# Varying a nanobody against a GTP cyclohydrolase 1 type 2 homolog

The surface that this nanobody covered was built mostly from loops of its target, a GTP cyclohydrolase 1 type 2 homolog from Bacillota. One loop offered a tryptophan among acidic residues, and another offered histidine, phenylalanine, prolines and lysines. All structures and binding outcomes here were predicted by computation, and none was measured.

Target sequence: MKLKNIIDYIEDWAPKSLIDTWDNTGFQIGSEKKDIKSILIALDLDEDILKKAIEDKFDLIITHHPIIFKPLKNIISTNPKEKLILDIIKNDIAVYNAHSNLDLAIGGVNDELAKLLNIKNTINLKEIFKREINGESISYGYGRIGEISETGLEEFIGVIKSSLNIENLILYGSIHKTIRKVAVCGGSGSDFIENAIEGKADLYITADIKYHEAQDAYERGLTLIDVGHFHSEKIILPVIKRYLEKEFKTLSIEVVMQQSLPKKIY

Starting nanobody: QLQLVESGGGLVQAGGSLRLSCTASGSSDTMGWFRQGPGKEREFVASIEVESGTTYYVDSVKGRFTISRDNAKNTLYLQMNSLKSEDTAVYYCAAVVYRDWRWSEHWGKGTRVTVSS

This is the structural model for those sequences.
Amino acid sequence: MKLKNIIDYIEDWAPKSLIDTWDNTGFQIGSEKKDIKSILIALDLDEDILKKAIEDKFDLIITHHPIIFKPLKNIISTNPKEKLILDIIKNDIAVYNAHSNLDLAIGGVNDELAKLLNIKNTINLKEIFKREINGESISYGYGRIGEISETGLEEFIGVIKSSLNIENLILYGSIHKTIRKVAVCGGSGSDFIENAIEGKADLYITADIKYHEAQDAYERGLTLIDVGHFHSEKIILPVIKRYLEKEFKTLSIEVVMQQSLPKKIY
Amino acid sequence: QLQLVESGGGLVQAGGSLRLSCTASGSSDTMGWFRQGPGKEREFVASIEVESGTTYYVDSVKGRFTISRDNAKNTLYLQMNSLKSEDTAVYYCAAVVYRDWRWSEHWGKGTRVTVSS
């Protein structure tokens, strides 16, 4: 299967037109003419992922996070990321990533996060633009906000942990709160705390929340949960696999749901 | 928080020139200009990568507008030449700081440019 066909199929779901102005994502290493038999899907391209791809002879690595995010001036073996790029090229492995376009996409990161947490009647937390498609106005944006069956926060934390398969999370707020309106944003969504407040969310679930961002939100009546960046976005990886399997029955596709994290809680 | 203060807007006749300035309170990775005309969505005009000096322009301003930066003063400039009535807009300074595959966007309050015929 030609790599171009795989890229075109992904971009039917998450078009280039959805890529944020400040983002750098898409096809980053290789040739669109390459024949692909095996795909490795991971959140990040790190040394362990590359080692697995080389050892197991994968043709293509698909990630959510770009390997080349800021422009490179050099590709030199003494820099760890640049060494990864050198080794990828030496082993004839192609690299594609879908980043902000997949965050915005219908059925993308934020839709999947809302679905797994059983949040209903969702709208975008931060609308970016609308497009006319087949006579319908379709809204694209970051995050989702909607409703759950009204419940206590402690009970809902149990749902979050089981749905995202996580052991720990950080709560900023009272565990005794009753919640119904819930906002979510995969990844670092602290920029959308204001949108969650304006939308009158009882709870906002995201990642990478800083101390004073949490303090301000708490003082303004918004309860926050930080589920961790990896865990809030890893949920898209099986979705990418299933999407590709619908069109490409002969591909061998493997998802890495566990990556080494240097974080421990004591 | 990174603060951006624009200046240099005003009324100018078509064919004339204007220079916008934006002073930043701190460092960033990319700075740029956006504009919002009457009844329109905000649109990209030009940007500059702080470290490399690489510049980008929307097609409608190429050859007429020049973006530049004084690193010592943390000041961004937009030299606008051969102005047209369609350049009438509120011009916003933007700065971006990249981290962890995300970016923090910072915006000025804008400066109005009116091009009369």

Numbering runs sequentially along each chain and follows no antibody scheme. In the starting model, binder residues T30, F34, A94, V96, Y98, W103 and E105 gathered around target W22, while binder W101 lay against target H65, P66 and F69. Each mutant was compared with its parent, the best design up to that point.

## 1. W to Y at position 101

With W to Y at position 101 in place, the binder was predicted to hold the target about as before. Like tryptophan, tyrosine rested against target H65, P66 and F69, hydrogen-bonded to the P66 backbone, and bonded through its own backbone to target H99. The smaller aromatic apparently did the same job, and the parent kept W101.

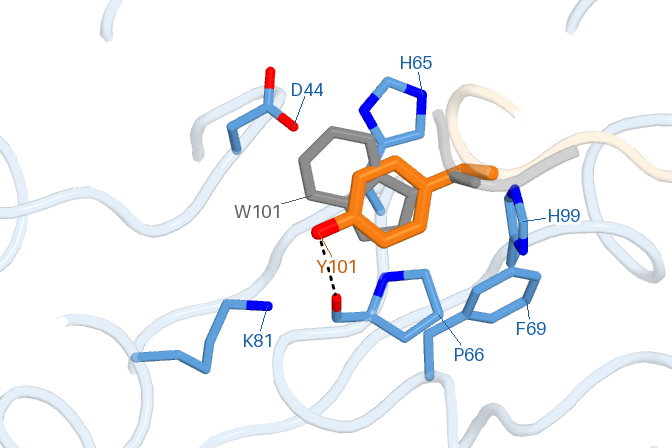
W to Y at position 101, with the old side chain gray, the new one orange, and target residues including H65, P66, F69 and H99 blue. Only one of the repeated predictions is pictured each time, with dashes for its possible hydrogen bonds; the text counts only contacts that most of the models share.

## 2. W to S at position 103

Applied to the parent, W to S at position 103 strongly disfavored predicted binding. The tryptophan had spanned two target loops, touching D20, W22 and D23 on one and F69 on the other. The mutant could not be placed reliably on the target, plausibly because serine was too short to bridge them. W103 stayed.

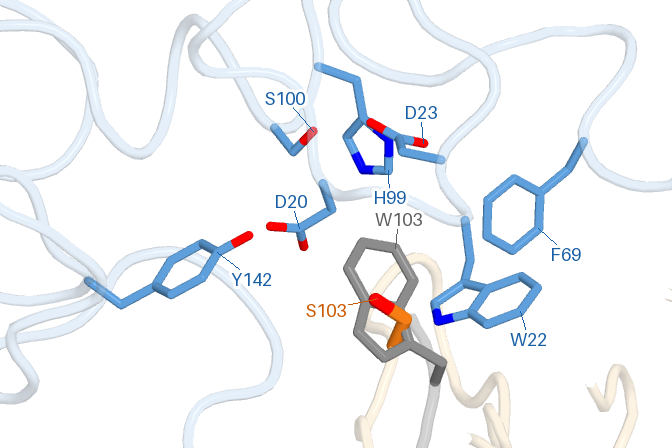
W to S at position 103, beside target D20, W22, D23 and F69.

## 3. W to G at position 103

After W to G at position 103, the binder was expected to bind far more loosely. Glycine left no side chain to meet target W22 or F69, and no dependable binding arrangement emerged. Taken with serine, this suggested that the loss of the broad ring was the shared problem. The parent was unchanged.

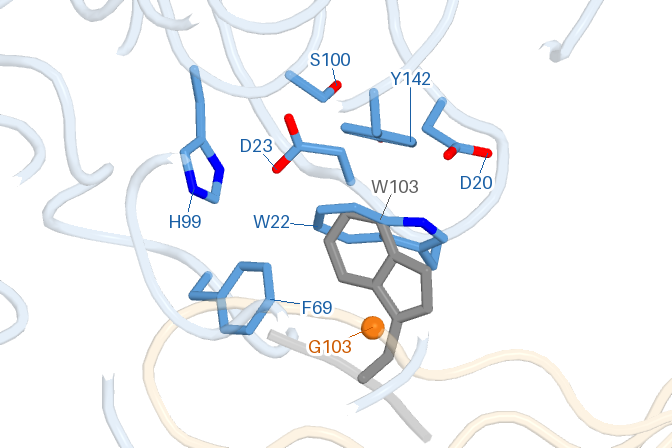
W to G at position 103, with target D20, W22, D23 and F69.

## 4. E to I at position 105

The mutant with E to I at position 105 was computed to bind much more weakly than the parent and was dropped. Glutamate had leaned on target W22 and hydrogen-bonded to it, despite sitting near the like charge of target D20. Isoleucine removed that repulsion, yet left the complex uncertain. Losing the polar group, or adding a branch near the backbone, may have cost more than the relief was worth.

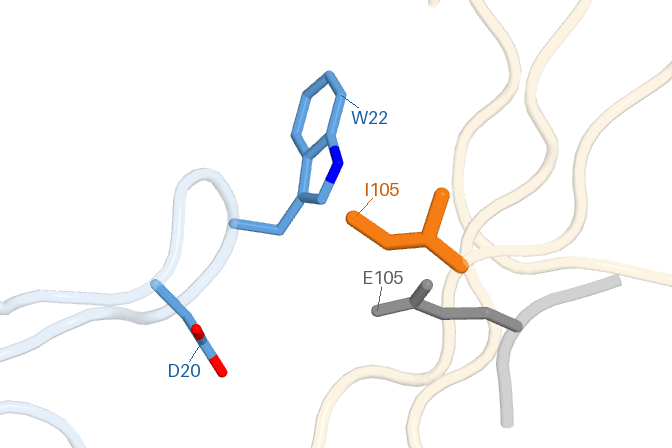
E to I at position 105, near target D20 and W22.

## 5. E to T at position 105

The predicted effect of E to T at position 105 was unfavorable for binding. Again there was no trustworthy placement from which to read new contacts. Threonine resembles isoleucine in shape but carries a hydroxyl, so its milder penalty hinted that polarity helped beside target W22. The parent retained E105.

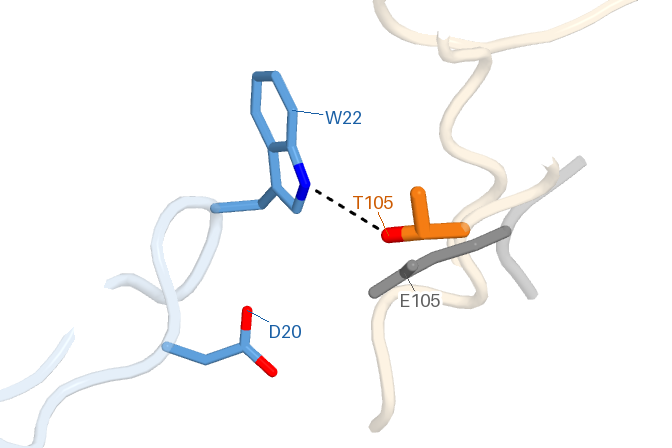
E to T at position 105, alongside target D20 and W22.

## 6. E to Q at position 51

Frankly, E to Q at position 51 looked like a step backward in the prediction. Glutamate had lain against target K73 and formed a salt bridge with it, whereas the mutant had no clear fit to the target. Because glutamine keeps nearly the same shape without the charge, the salt bridge was probably what mattered. E51 remained.

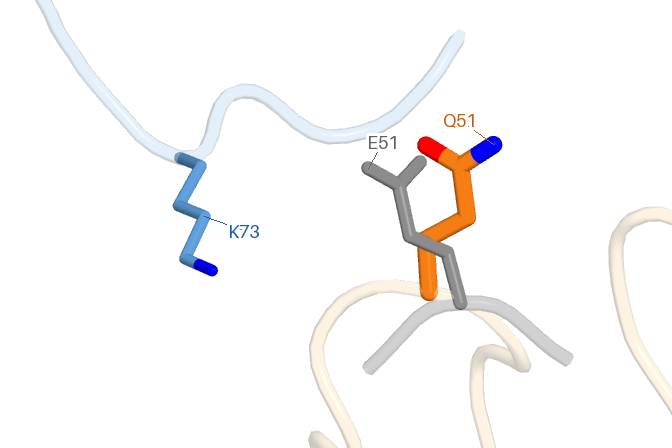
E to Q at position 51, next to target K73.

## 7. E to W at position 49

Once E to W at position 49 was made, the binder was predicted to grip the target more tightly. Glutamate had only grazed target P71, but tryptophan settled against both K70 and P71. Elsewhere, binder T54 gained contact with target P71, and binder W103 with target S100. A proline ring and a lysine's hydrocarbon stem make good partners for a flat aromatic face, which may explain the gain. This mutant became the parent.

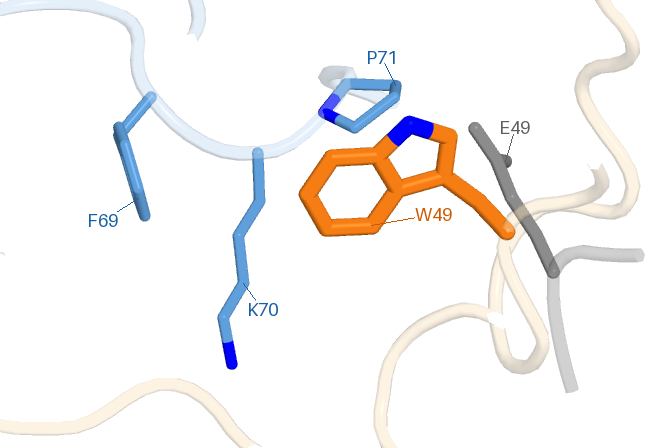
E to W at position 49, with target F69, K70 and P71.

## 8. W to Y at position 101

Applied to the new parent, W to Y at position 101 was about neutral for modelled binding. Here tryptophan touched target H65, P66 and F69. Tyrosine kept those contacts, reached target H99, and made hydrogen bonds to H99 and the P66 backbone. The extra contacts brought no evident advantage, so W101 stayed.

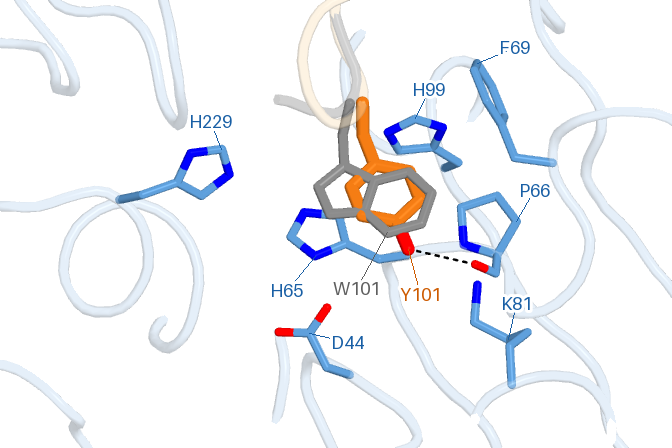
W to Y at position 101, among target H65, P66, F69 and H99.

## 9. D to G at position 100

After D to G at position 100, the binder was expected to bind more tightly. Aspartate had made a backbone hydrogen bond to target S188, but its charge sat close to target D208. Glycine lost the bond and merely brushed target F69. Relief of repulsion was a likely explanation, although glycine's backbone freedom could also have helped. The replacement was carried forward with W49.

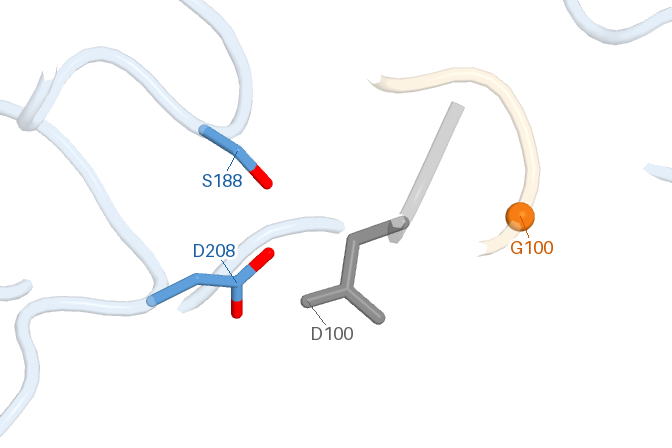
D to G at position 100, near target S188 and D208.

## 10. T to R at position 30

The mutant with T to R at position 30 showed stronger predicted binding than the parent. Both residues rested against target W22, so the contacts did not explain the difference. Arginine's positive charge might have suited this acidic loop, though no salt bridge appeared. R30 joined W49 and G100 in the parent.

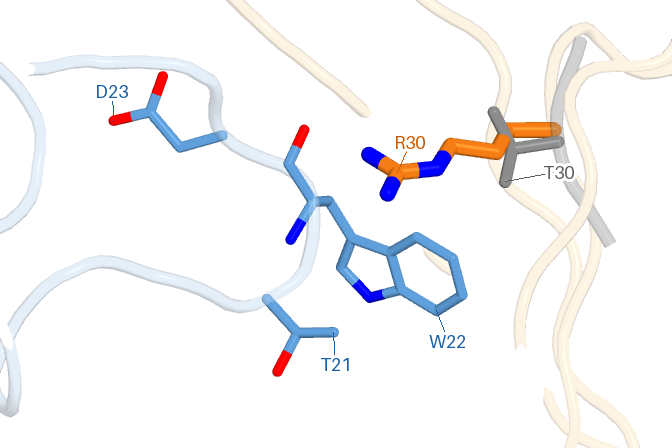
T to R at position 30, beside target T21, W22 and D23.

## 11. V to Q at position 96

The computed effect of V to Q at position 96 was highly unfavorable for binding. Valine had sat against target W22, and with glutamine the binder found no convincing position. A longer, polar side chain presumably fitted poorly in the cluster around that ring. V96 was kept.

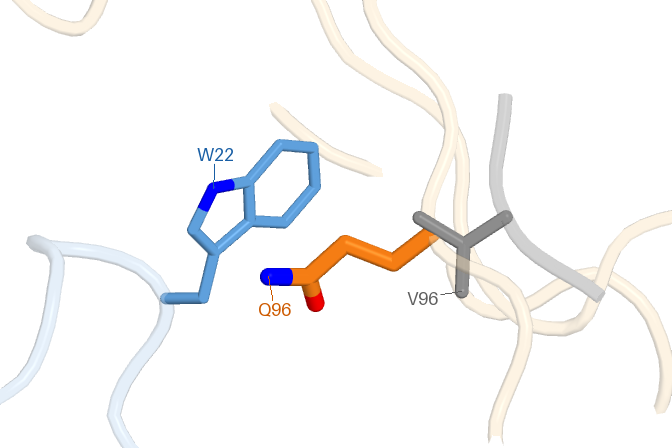
V to Q at position 96, next to target W22.

## 12. W to V at position 49

In the prediction, W to V at position 49 looked like a large step backward. Tryptophan had covered target K70 and P71, while valine scarcely reached P71. Binder Y98 picked up target K70, and binder W101 lost target H99. Since glutamate had also fallen short here, the position seemed to need reach and a broad face, beyond simple hydrophobicity. W49 stayed.

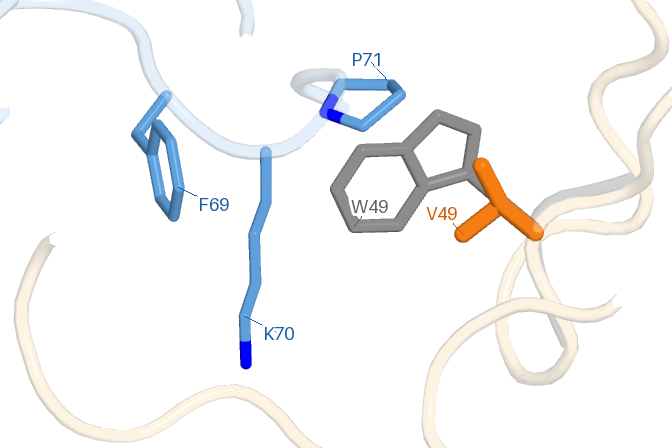
W to V at position 49, with target F69, K70 and P71.

## 13. Y to W at position 56

With Y to W at position 56 introduced, the binder was modelled to bind much as before. Tyrosine had only skimmed target P71, and tryptophan made no lasting contact. Binder R99 gained a salt bridge to target D191, while binder W101 lost touch with target H99. Position 56 appeared peripheral, and the parent was left alone.

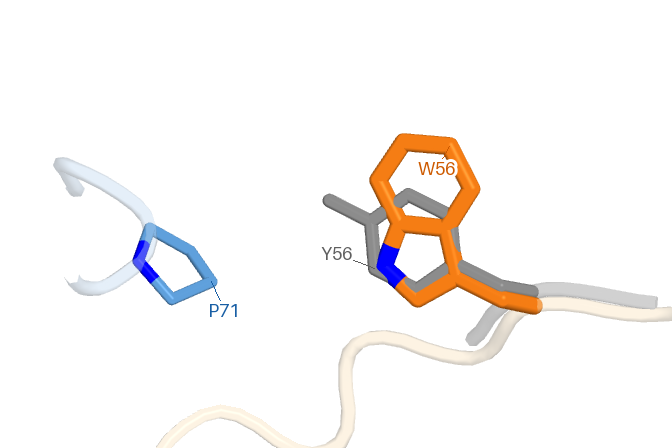
Y to W at position 56, near target P71.

## 14. W to S at position 103

Applied to the parent carrying R30, W49 and G100, W to S at position 103 disfavored predicted binding. Serine still touched target W22 but gave up D20, D23 and F69. Binder W49 now met target F69, binder R99 met target K210, and binder E105 hydrogen-bonded to target W22. The penalty was milder than in the starting design, perhaps because the accumulated replacements helped hold the complex together. W103 was retained.

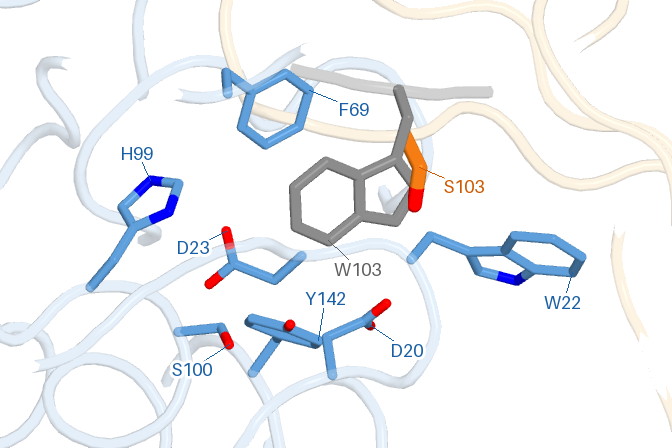
W to S at position 103, among target D20, W22, D23 and F69.

## 15. V to Y at position 96

After V to Y at position 96, the binder was expected to bind much more loosely. Valine's contact with target W22 gave way to a complex that could not be modelled with confidence. Tyrosine and glutamine are both longer and more polar than valine, which suggested a snug, nonpolar space. V96 remained.

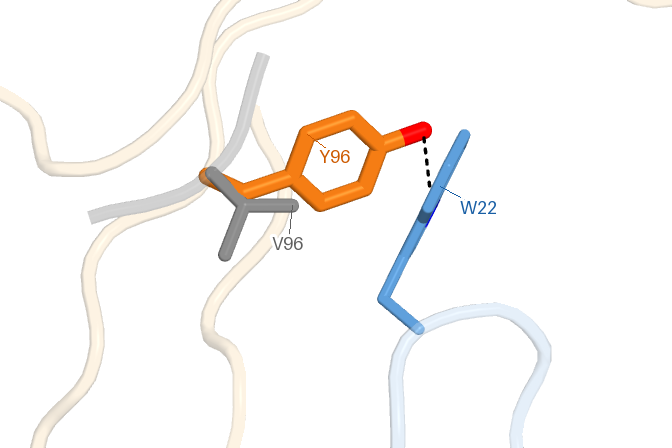
V to Y at position 96, beside target W22.

## 16. W to N at position 103

The mutant with W to N at position 103 was predicted to bind far more weakly than the parent and was set aside. Asparagine kept target W22 but lost D20, D23 and F69. New contacts did not compensate: binder W49 touched target F69, binder R102 touched target Y142, and binder R99 formed a salt bridge with target E213. The missing ring was again the probable cause, though the contacts did not show why asparagine fared worse than serine.

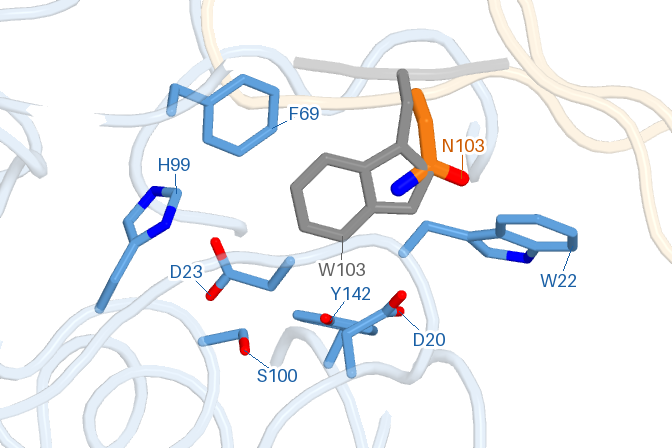
W to N at position 103, with target D20, W22, D23 and F69.

## The best design and what the target wanted

The best design combined T to R at position 30, E to W at position 49 and D to G at position 100. Its predicted binding was far better than the starting design's, and its interface was modelled with confidence.

Final nanobody: QLQLVESGGGLVQAGGSLRLSCTASGSSDRMGWFRQGPGKEREFVASIWVESGTTYYVDSVKGRFTISRDNAKNTLYLQMNSLKSEDTAVYYCAAVVYRGWRWSEHWGKGTRVTVSS

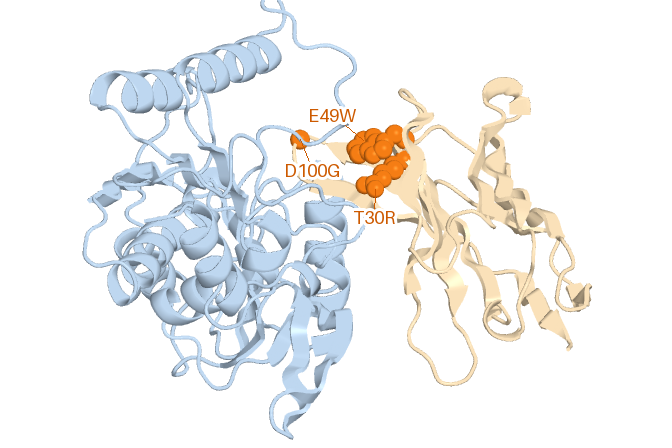
The whole final complex, with the target pale blue, the binder pale orange, and the side chains that differ from the start as orange spheres.

The predictions favored a binder that enclosed target W22, with compact, nonpolar valine at position 96, arginine at 30, and tryptophan at 103 reaching across to target F69. Along the loop from target H65 to P71, they favored aromatic faces: tryptophan at binder position 49, and either tryptophan or tyrosine at 101.

Charge had to be judged site by site. Glycine was preferred to aspartate at binder position 100, near target D208, yet glutamate was preferred to the uncharged residues tried at 51 and 105 in the starting design. The predictions argued against removing those glutamates, shrinking the side chains at 49 or 103, or putting a longer, more polar residue at 96.